The starting design is a nanobody modelled with all three of its binding loops, CDR1 to CDR3, against an LGFP repeat-containing protein from Streptomyces. The structures and outcomes here are all computational, predicted by a model rather than measured in an assay. Residues are numbered sequentially along each chain, without an antibody scheme.

Target: MFQHGIVIWHPDAAFAVYGDILDKFWATDAERRWGFPTMDEADAGPAPNGTRGRYQFFEQGLFMWSPQTGTHVVHGAIYQAFNAGGHEGVFGYPVGDEADEPGGKVQKFQNASIHWNPDRGTWTTTN

Starting design: QVQLVESGGGLVQPGGSLRLSCAASGFTVSTYNMAWFRQAPGKEREGVSWLSGYARRTTYVDSVKDRFTISRHNANNTVYLQMNMLKPEDTAIYYCAADLGYQPSRDEKAWAYWGQGTQVTVSS

Computed backbone of the complex, before any changes:
Amino acid sequence: MFQHGIVIWHPDAAFAVYGDILDKFWATDAERRWGFPTMDEADAGPAPNGTRGRYQFFEQGLFMWSPQTGTHVVHGAIYQAFNAGGHEGVFGYPVGDEADEPGGKVQKFQNASIHWNPDRGTWTTTN
Amino acid sequence: QVQLVESGGGLVQPGGSLRLSCAASGFTVSTYNMAWFRQAPGKEREGVSWLSGYARRTTYVDSVKDRFTISRHNANNTVYLQMNMLKPEDTAIYYCAADLGYQPSRDEKAWAYWGQGTQVTVSS
Repeated sequence: MFQHGIVIWHPDAAFAVYGDILDKFWATDAERRWGFPTMDEADAGPAPNGTRGRYQFFEQGLFMWSPQTGTHVVHGAIYQAFNAGGHEGVFGYPVGDEADEPGGKVQKFQNASIHWNPDRGTWTTTN
Repeated sequence: QVQLVESGGGLVQPGGSLRLSCAASGFTVSTYNMAWFRQAPGKEREGVSWLSGYARRTTYVDSVKDRFTISRHNANNTVYLQMNMLKPEDTAIYYCAADLGYQPSRDEKAWAYWGQGTQVTVSS
């Protein structure tokens, strides 16, 4: 019975992808871009403003969802900064996808933005 | 420099307990995926327990589930493996490993940093 668009992927592991995370996965080139899921969806931690949500790792990125922010993927160097800097408990949930800015990339979170360029690496600005 | 140093190995009787320590320097254990691997005589190195950097999820190979517990203690930058109800089959050199990937890998070749190992011998 499908209630939230349940799809099960079985390359070698029985991890399911559901709901808004599944929709985002399909919309962003699915396994071709992100690989396969490496876990079932799980509860993420609270953001500083109290937002609660869910996460699911894929081979090439972290999908994060909350009712306030929707689903966005954190990957690459920005993920490494997010992980080292204290996760959603410090930055909040991602409010958008990684985007271009002059010279590099940026991703906005509820509490801060993480920037990247090839010369500087990553840095954080407050919202 | 990243460094991992295991300790706490030794000789223990079947049914006994042992606590392994992995002291880390050059990085914070709270942000890395951490794992314990072991290599028994004549066997390939195999994963035993994994602890994710994000969300602190723990997993175990089936043969040690409910007997071994991996934990992370940030105050002393150390990861532990509590081993209970030890069996002769648990005899091996135990290695601590660390990596800054998305999730801990079951593939030992994916791990960037390794300790030198500590011997655990379970024998009467």

In CDR1, Thr31 meets the target's helical Asn83 and Ala84. In CDR2, Tyr54 and Ala55 lie against the strand residue Tyr55 of the target. CDR3 reaches target Gln80 through Leu100, and target Phe57 through Tyr102 and Gln103. Each mutant is built from and compared with the working design, the best so far. Changed residues always belong to the binder, and their contact partners to the target.

The first mutant is p.Tyr54Arg + p.Leu100Asn + p.Tyr102Leu. Tyr54 packs against Tyr55, Phe57, Leu62 and His87 and hydrogen-bonds to Glu88. Leu100 rests on Gln80, bonding to it through its backbone. Tyr102 lies among Phe57, Tyr79 and neighbors, bonding to the Gln60 and Gly76 backbones. The mutant scores far above the start and becomes the working design.

The pose shifts. Arg54 forms a salt bridge with Glu88 while still packing against the aromatic rings. Asn100 adds hydrogen bonds to Asn83 and the Gln80 backbone, and Leu102 nestles among Phe57, Gln60, Gly61, Leu62 and Tyr79. Each plausibly suits its surroundings, with charge beside charge, amide beside amides and a hydrocarbon in a largely nonpolar patch, but none can be credited alone.

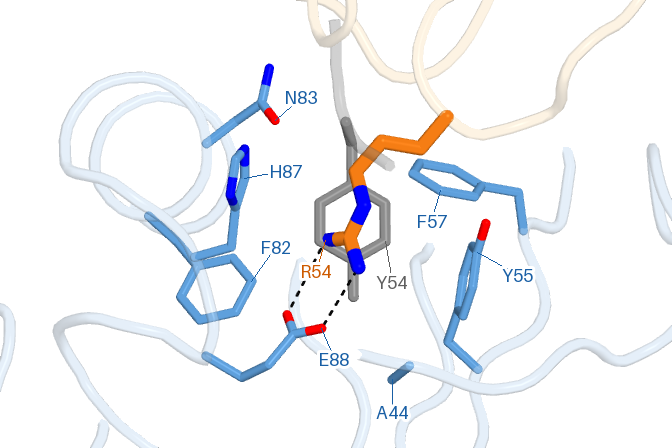
Position 54 with p.Tyr54Arg near target Tyr55, Phe57, His87 and Glu88, with the old side chain gray, the new one orange and target residues blue. Dashes in these pictures mark polar contacts in a single prediction; the text goes by what most predictions agree on, which may be fewer bonds.

In p.Thr31Asn + p.Arg57Ser, Thr31 bonds through its backbone to Asn83 and touches His87, while CDR2's Arg57 only grazes Ala13, Phe15 and Thr38. The score is essentially unchanged, and the working design stays. Asn31 adds a hydrogen bond to the Asn83 backbone, and Ser57 has no lasting partner. A small gain and loss may cancel, or neither change may matter much.

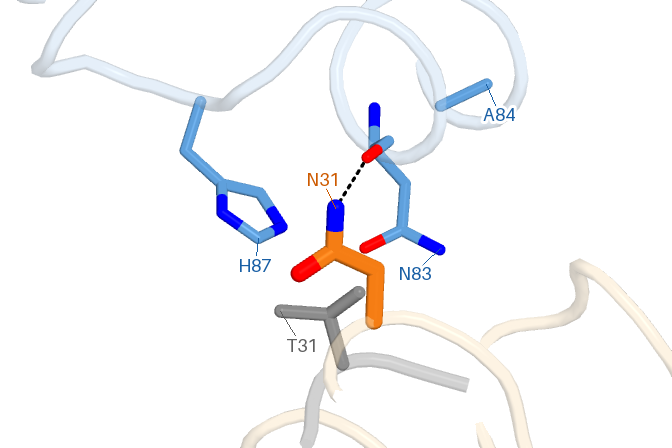
The p.Thr31Asn change beside target Asn83, Ala84 and His87.

Within CDR3, p.Asn100Lys + p.Gln103Glu + p.Ser105Asn replaces Asn100, bonded to Gln80 and Asn83, Gln103, bonded to the Glu59 backbone, and the unengaged Ser105. The calculation strongly disfavors it and finds no reliable pose. Lysine may be too long for asparagine's bonds, and Glu103 would bring negative charge near Glu59.

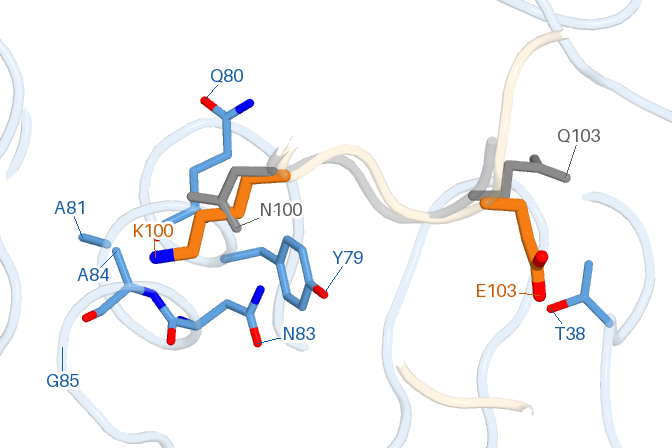
The p.Asn100Lys and p.Gln103Glu changes on the working design's pose, with target Thr38, Gln80 and Asn83.

Next comes p.Tyr32Met + p.Thr59Tyr. Tyr32 in CDR1 brushes Asn83 and Ala84, and Thr59 in CDR2 has no stable contact. This mutant scores below the working design. Neither new residue engages the target steadily, so the contacts leave the loss unexplained.

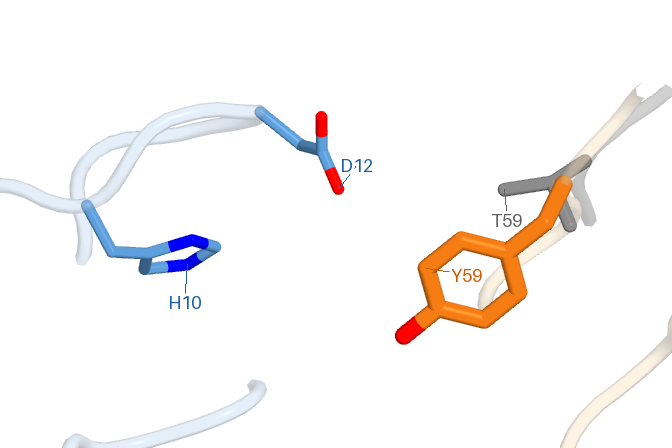
The p.Thr59Tyr change with target His10 and Asp12.

With p.Arg54Gly + p.Arg106Met, the changes fall on the arginine paired with Glu88 and a CDR3 arginine lying against Ile8. The score falls far below the working design's, and placement becomes uncertain. Glycine offers neither charge nor a side chain to pack, a likely cause, although Met106 may contribute.

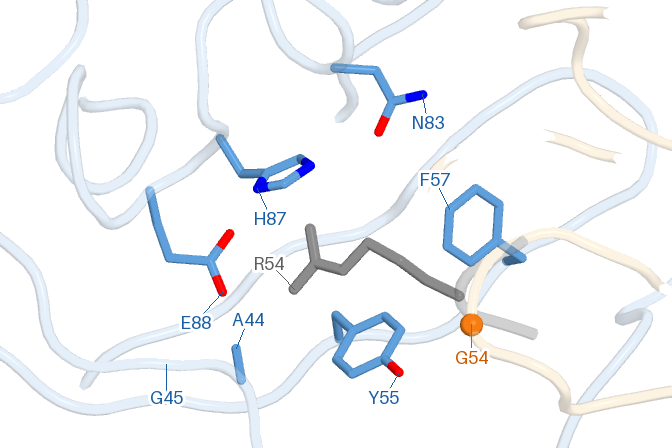
The p.Arg54Gly change on the working design's pose, near target Tyr55, Phe57 and Glu88.

The pair p.Tyr32Phe + p.Arg54Ser alters the ring skimming Asn83 and Ala84 and the arginine spanning Tyr55, Phe57, His87 and Glu88. It is heavily disfavored, with no dependable model of the complex. Phe32 lacks only a hydroxyl, so suspicion falls mainly on serine, which is short and uncharged.

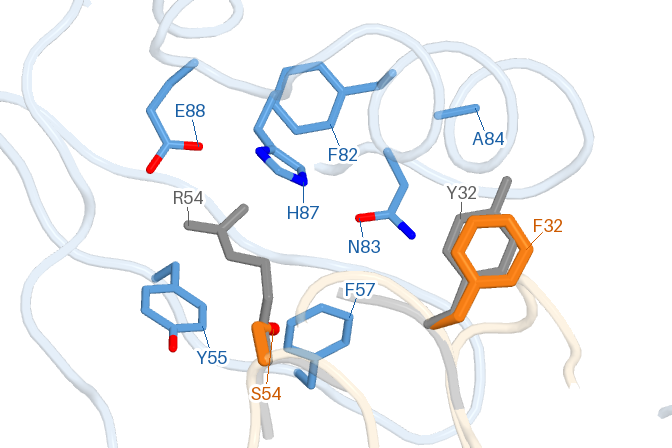
The p.Arg54Ser and p.Tyr32Phe changes on the working design's pose, with target Phe57, Asn83 and Glu88.

In p.Tyr32Phe + p.Ala55Gly + p.Leu102Ala, Tyr32 again has only glancing contacts, Ala55 touches Met39 and Phe57, and Leu102 sits between Phe57 and Tyr79. The mutant scores far lower and has no settled pose. Trimming both aliphatic side chains probably removes packing around Phe57, and glycine may loosen CDR2.

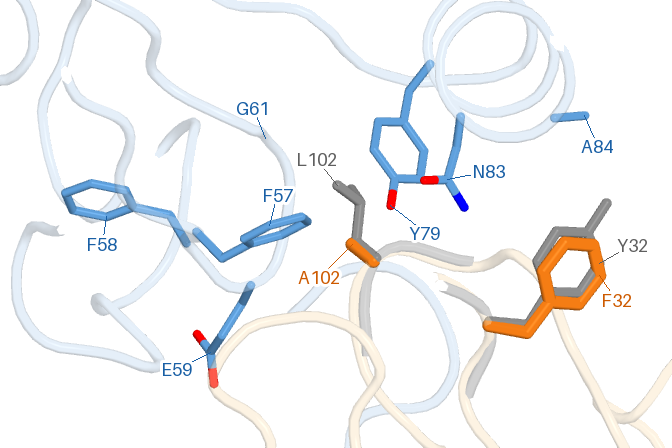
The p.Leu102Ala and p.Tyr32Phe changes on the working design's pose, with target Phe57, Tyr79 and Asn83.

The mutant p.Thr31Gln + p.Leu102Phe replaces the threonine beside Asn83 and His87 and the leucine against Phe57, Leu62 and Tyr79. The calculation strongly disfavors it. Yet Gln31 gains a hydrogen bond to His87, and Phe102 keeps leucine's partners and adds Glu59. The contacts do not explain the result, though the larger side chains may fit less comfortably.

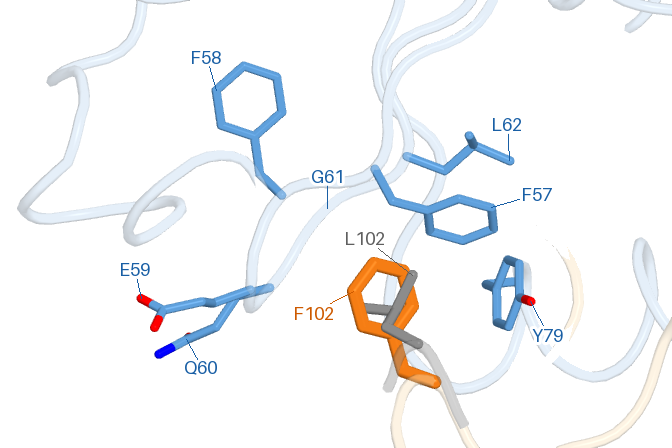
The p.Leu102Phe change among target Phe57, Glu59, Leu62 and Tyr79.

Farther along CDR3, p.Ser105Lys + p.Arg106Gln changes a serine with no regular partner and the arginine on Ile8. It scores about level with the working design, which is retained. Both new residues merely skim Gly5 and Ile6, suggesting that the Ile8 contact is dispensable.

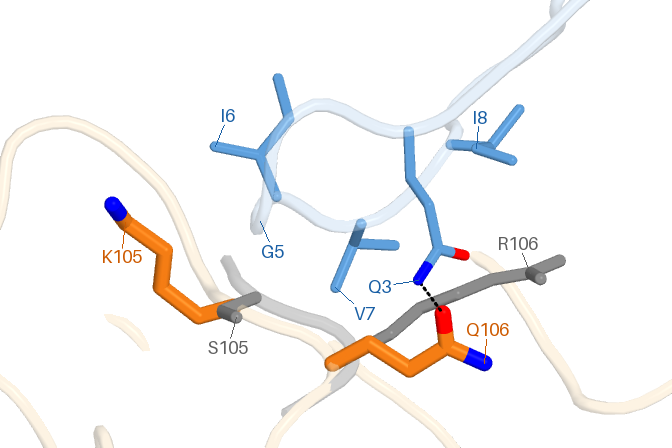
The p.Arg106Gln and p.Ser105Lys changes near target Gly5, Ile6 and Ile8.

In p.Arg54Asn + p.Gly101Asn + p.Arg106Thr, Arg54 holds the Glu88 salt bridge, Gly101 lightly touches Tyr79 and Gln80, and Arg106 meets Ile8. The result is far below the working design. In a shifted pose, Asn54 retains only Phe57, Asn101 bonds to Gln80, and Thr106 pairs backbones with Gly5. These new bonds apparently cannot offset the losses at position 54, and a side chain at 101 may itself disturb the loop.

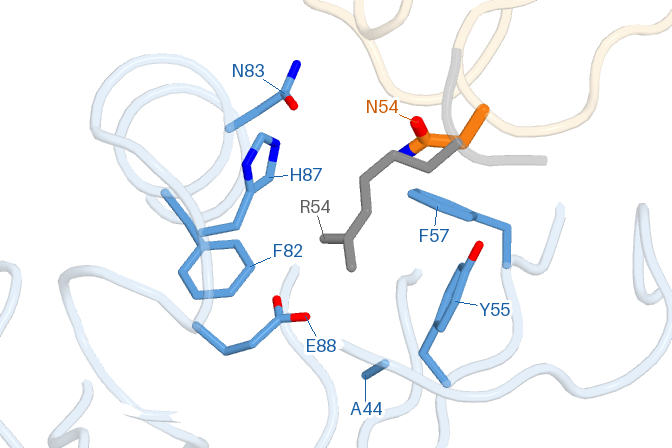
The p.Arg54Asn change with target Tyr55, Phe57, His87 and Glu88.

The combination p.Thr31Asn + p.Arg56Asp changes the threonine at Asn83 and His87 and a CDR2 arginine that grazes Tyr55. It is favored by the calculation and becomes the working design. Asn31 again bonds to the Asn83 backbone, while Asp56 has no steady contact. Elsewhere, binder Tyr32 settles on Ala84 and binder Gly101 bonds to Tyr79. The same gains accompanied p.Thr31Asn + p.Arg57Ser without benefit, so the difference may lie in losing Arg56, adding an acid or keeping Arg57.

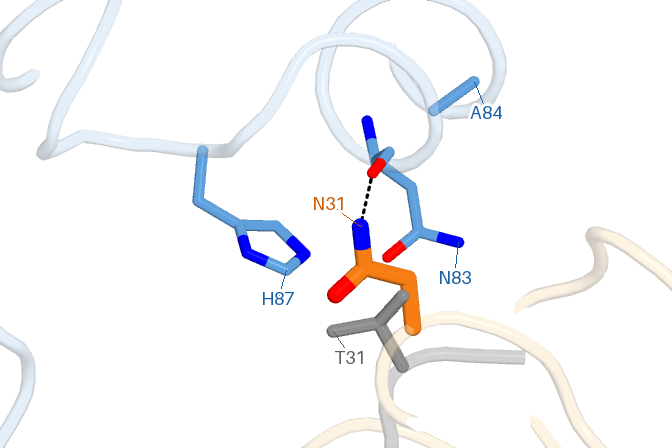
Position 31 with p.Thr31Asn, alongside target Asn83, Ala84 and His87.

Two starting residues return in p.Arg54Tyr + p.Asn100Leu, replacing the arginine at Glu88 and the asparagine at Gln80 and Asn83. The mutant scores far below the working design. The pose moves, Tyr54 makes a hydrogen bond in place of the salt bridge, and Leu100 keeps only a backbone bond to Gln80. Since Leu102 remains, Arg54, Asn100 or both probably drove much of the first improvement.

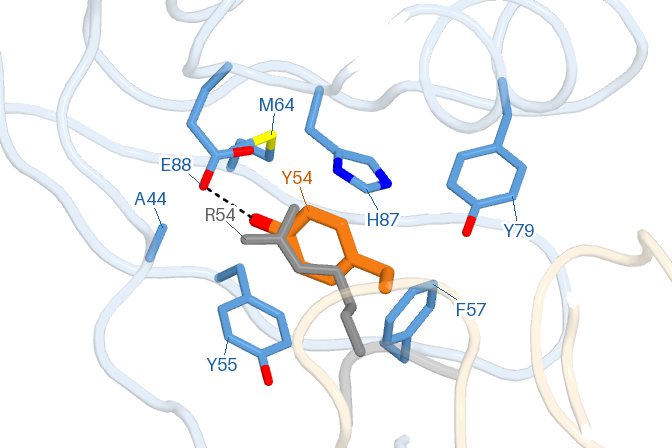
The p.Arg54Tyr change near target Tyr55, Phe57, His87 and Glu88.

In p.Asn31Gln + p.Asn100Ile, both asparagines that bond to Asn83 are exchanged. This is strongly disfavored, and no trustworthy pose emerges. Isoleucine's side chain cannot hydrogen-bond, and glutamine's extra length may misplace its amide.

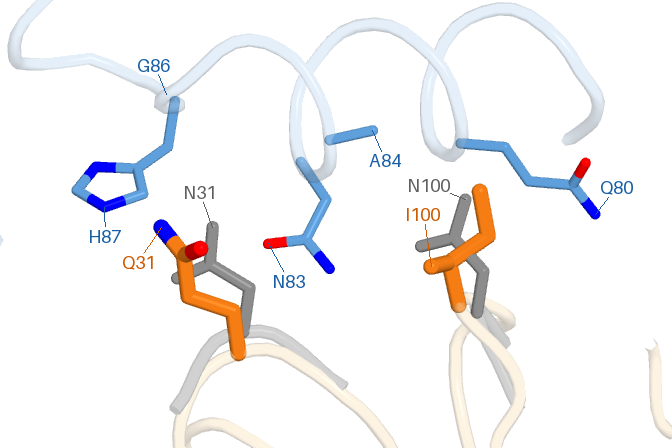
The p.Asn31Gln and p.Asn100Ile changes on the working design's pose, with target Gln80, Asn83 and His87.

The same asparagines, which also touch His87 and Gln80 respectively, change in p.Asn31Leu + p.Asn100Thr. The score is far lower. Leu31 keeps only its backbone bond to Asn83, and Thr100 scarcely reaches the helix. Polarity alone seems insufficient at 100, where asparagine's reach and geometry may matter.

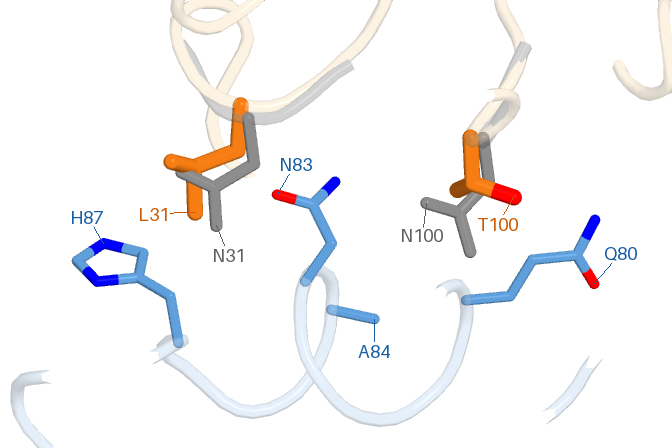
The p.Asn100Thr and p.Asn31Leu changes beside target Gln80, Asn83 and His87.

With p.Asn31Arg + p.Ala55Phe, the changes affect the asparagine against Asn83 and His87 and the alanine on Phe57. The calculation disfavors the pair. Arg31 trades its bond to the Asn83 backbone for one to Ala84, and Phe55 reaches Met39. However, binder Arg54 loses its backbone bond to Tyr55, and binder Leu102 leaves Leu62, suggesting that added bulk displaces useful neighbors.

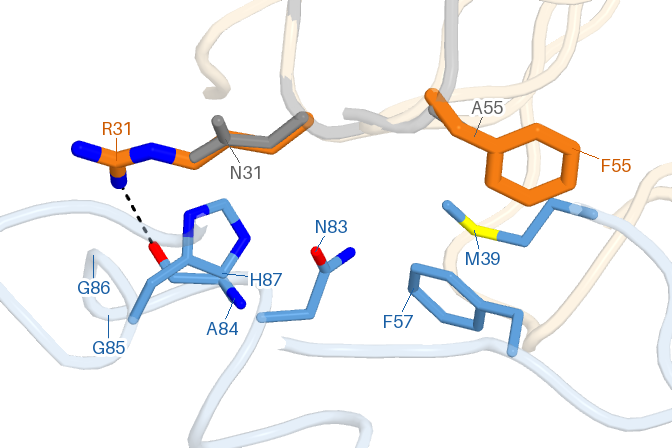
The p.Asn31Arg and p.Ala55Phe changes with target Met39, Phe57, Asn83 and Ala84.

In p.Asn100Ala + p.Leu102Glu, the old residues supply hydrogen bonds to Gln80 and Asn83 and packing between Phe57 and Tyr79. The mutant scores far below the working design. Ala100 only rests on Gln80, while Glu102 bonds to the Gly76 backbone but loses Leu62. Missing hydrogen bonds at 100 and a charge in a nonpolar patch are both plausible costs.

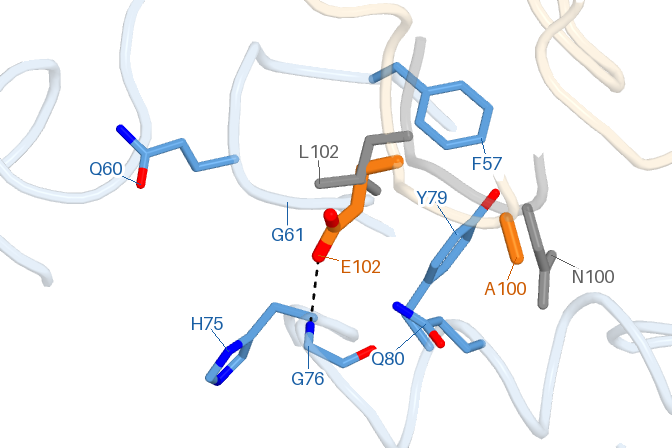
The p.Leu102Glu and p.Asn100Ala changes near target Phe57, Gly76, Tyr79 and Gln80.

The best design overall is therefore p.Thr31Asn + p.Tyr54Arg + p.Arg56Asp + p.Leu100Asn + p.Tyr102Leu, which scores far above the start and has a confidently predicted interface.

Final design: QVQLVESGGGLVQPGGSLRLSCAASGFTVSNYNMAWFRQAPGKEREGVSWLSGRADRTTYVDSVKDRFTISRHNANNTVYLQMNMLKPEDTAIYYCAADNGLQPSRDEKAWAYWGQGTQVTVSS

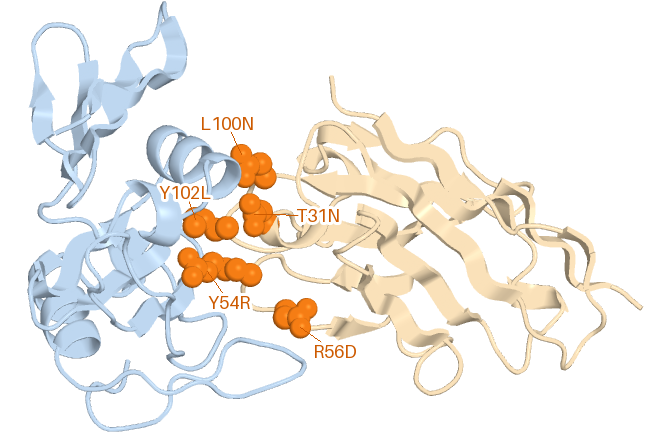
The final complex, with the target pale blue, the binder pale orange and side chains differing from the start as orange spheres.

The predictions favor a binder that bridges the target's helical face and the neighboring strands, with binder positions 54, 100 and 102 apparently carrying most of the interface. They favor arginine at 54, long enough to pack on target Tyr55, Phe57 and His87 while pairing with Glu88. At 100 they favor asparagine, bonding to target Gln80 and Asn83, and at 102 a medium-sized nonpolar leucine between target Phe57 and Tyr79. Asn31, Asp56 and retained Arg57 work as a favored set, while 105 and 106 look tolerant.

Because every mutant combines changes, individual roles remain inferences. On that basis, the calculations advise against short or neutral residues at 54, replacing the amide at 100, tiny, aromatic or acidic residues at 102, and added bulk at 31 and 55. Extra contacts alone do not ensure a better predicted interface.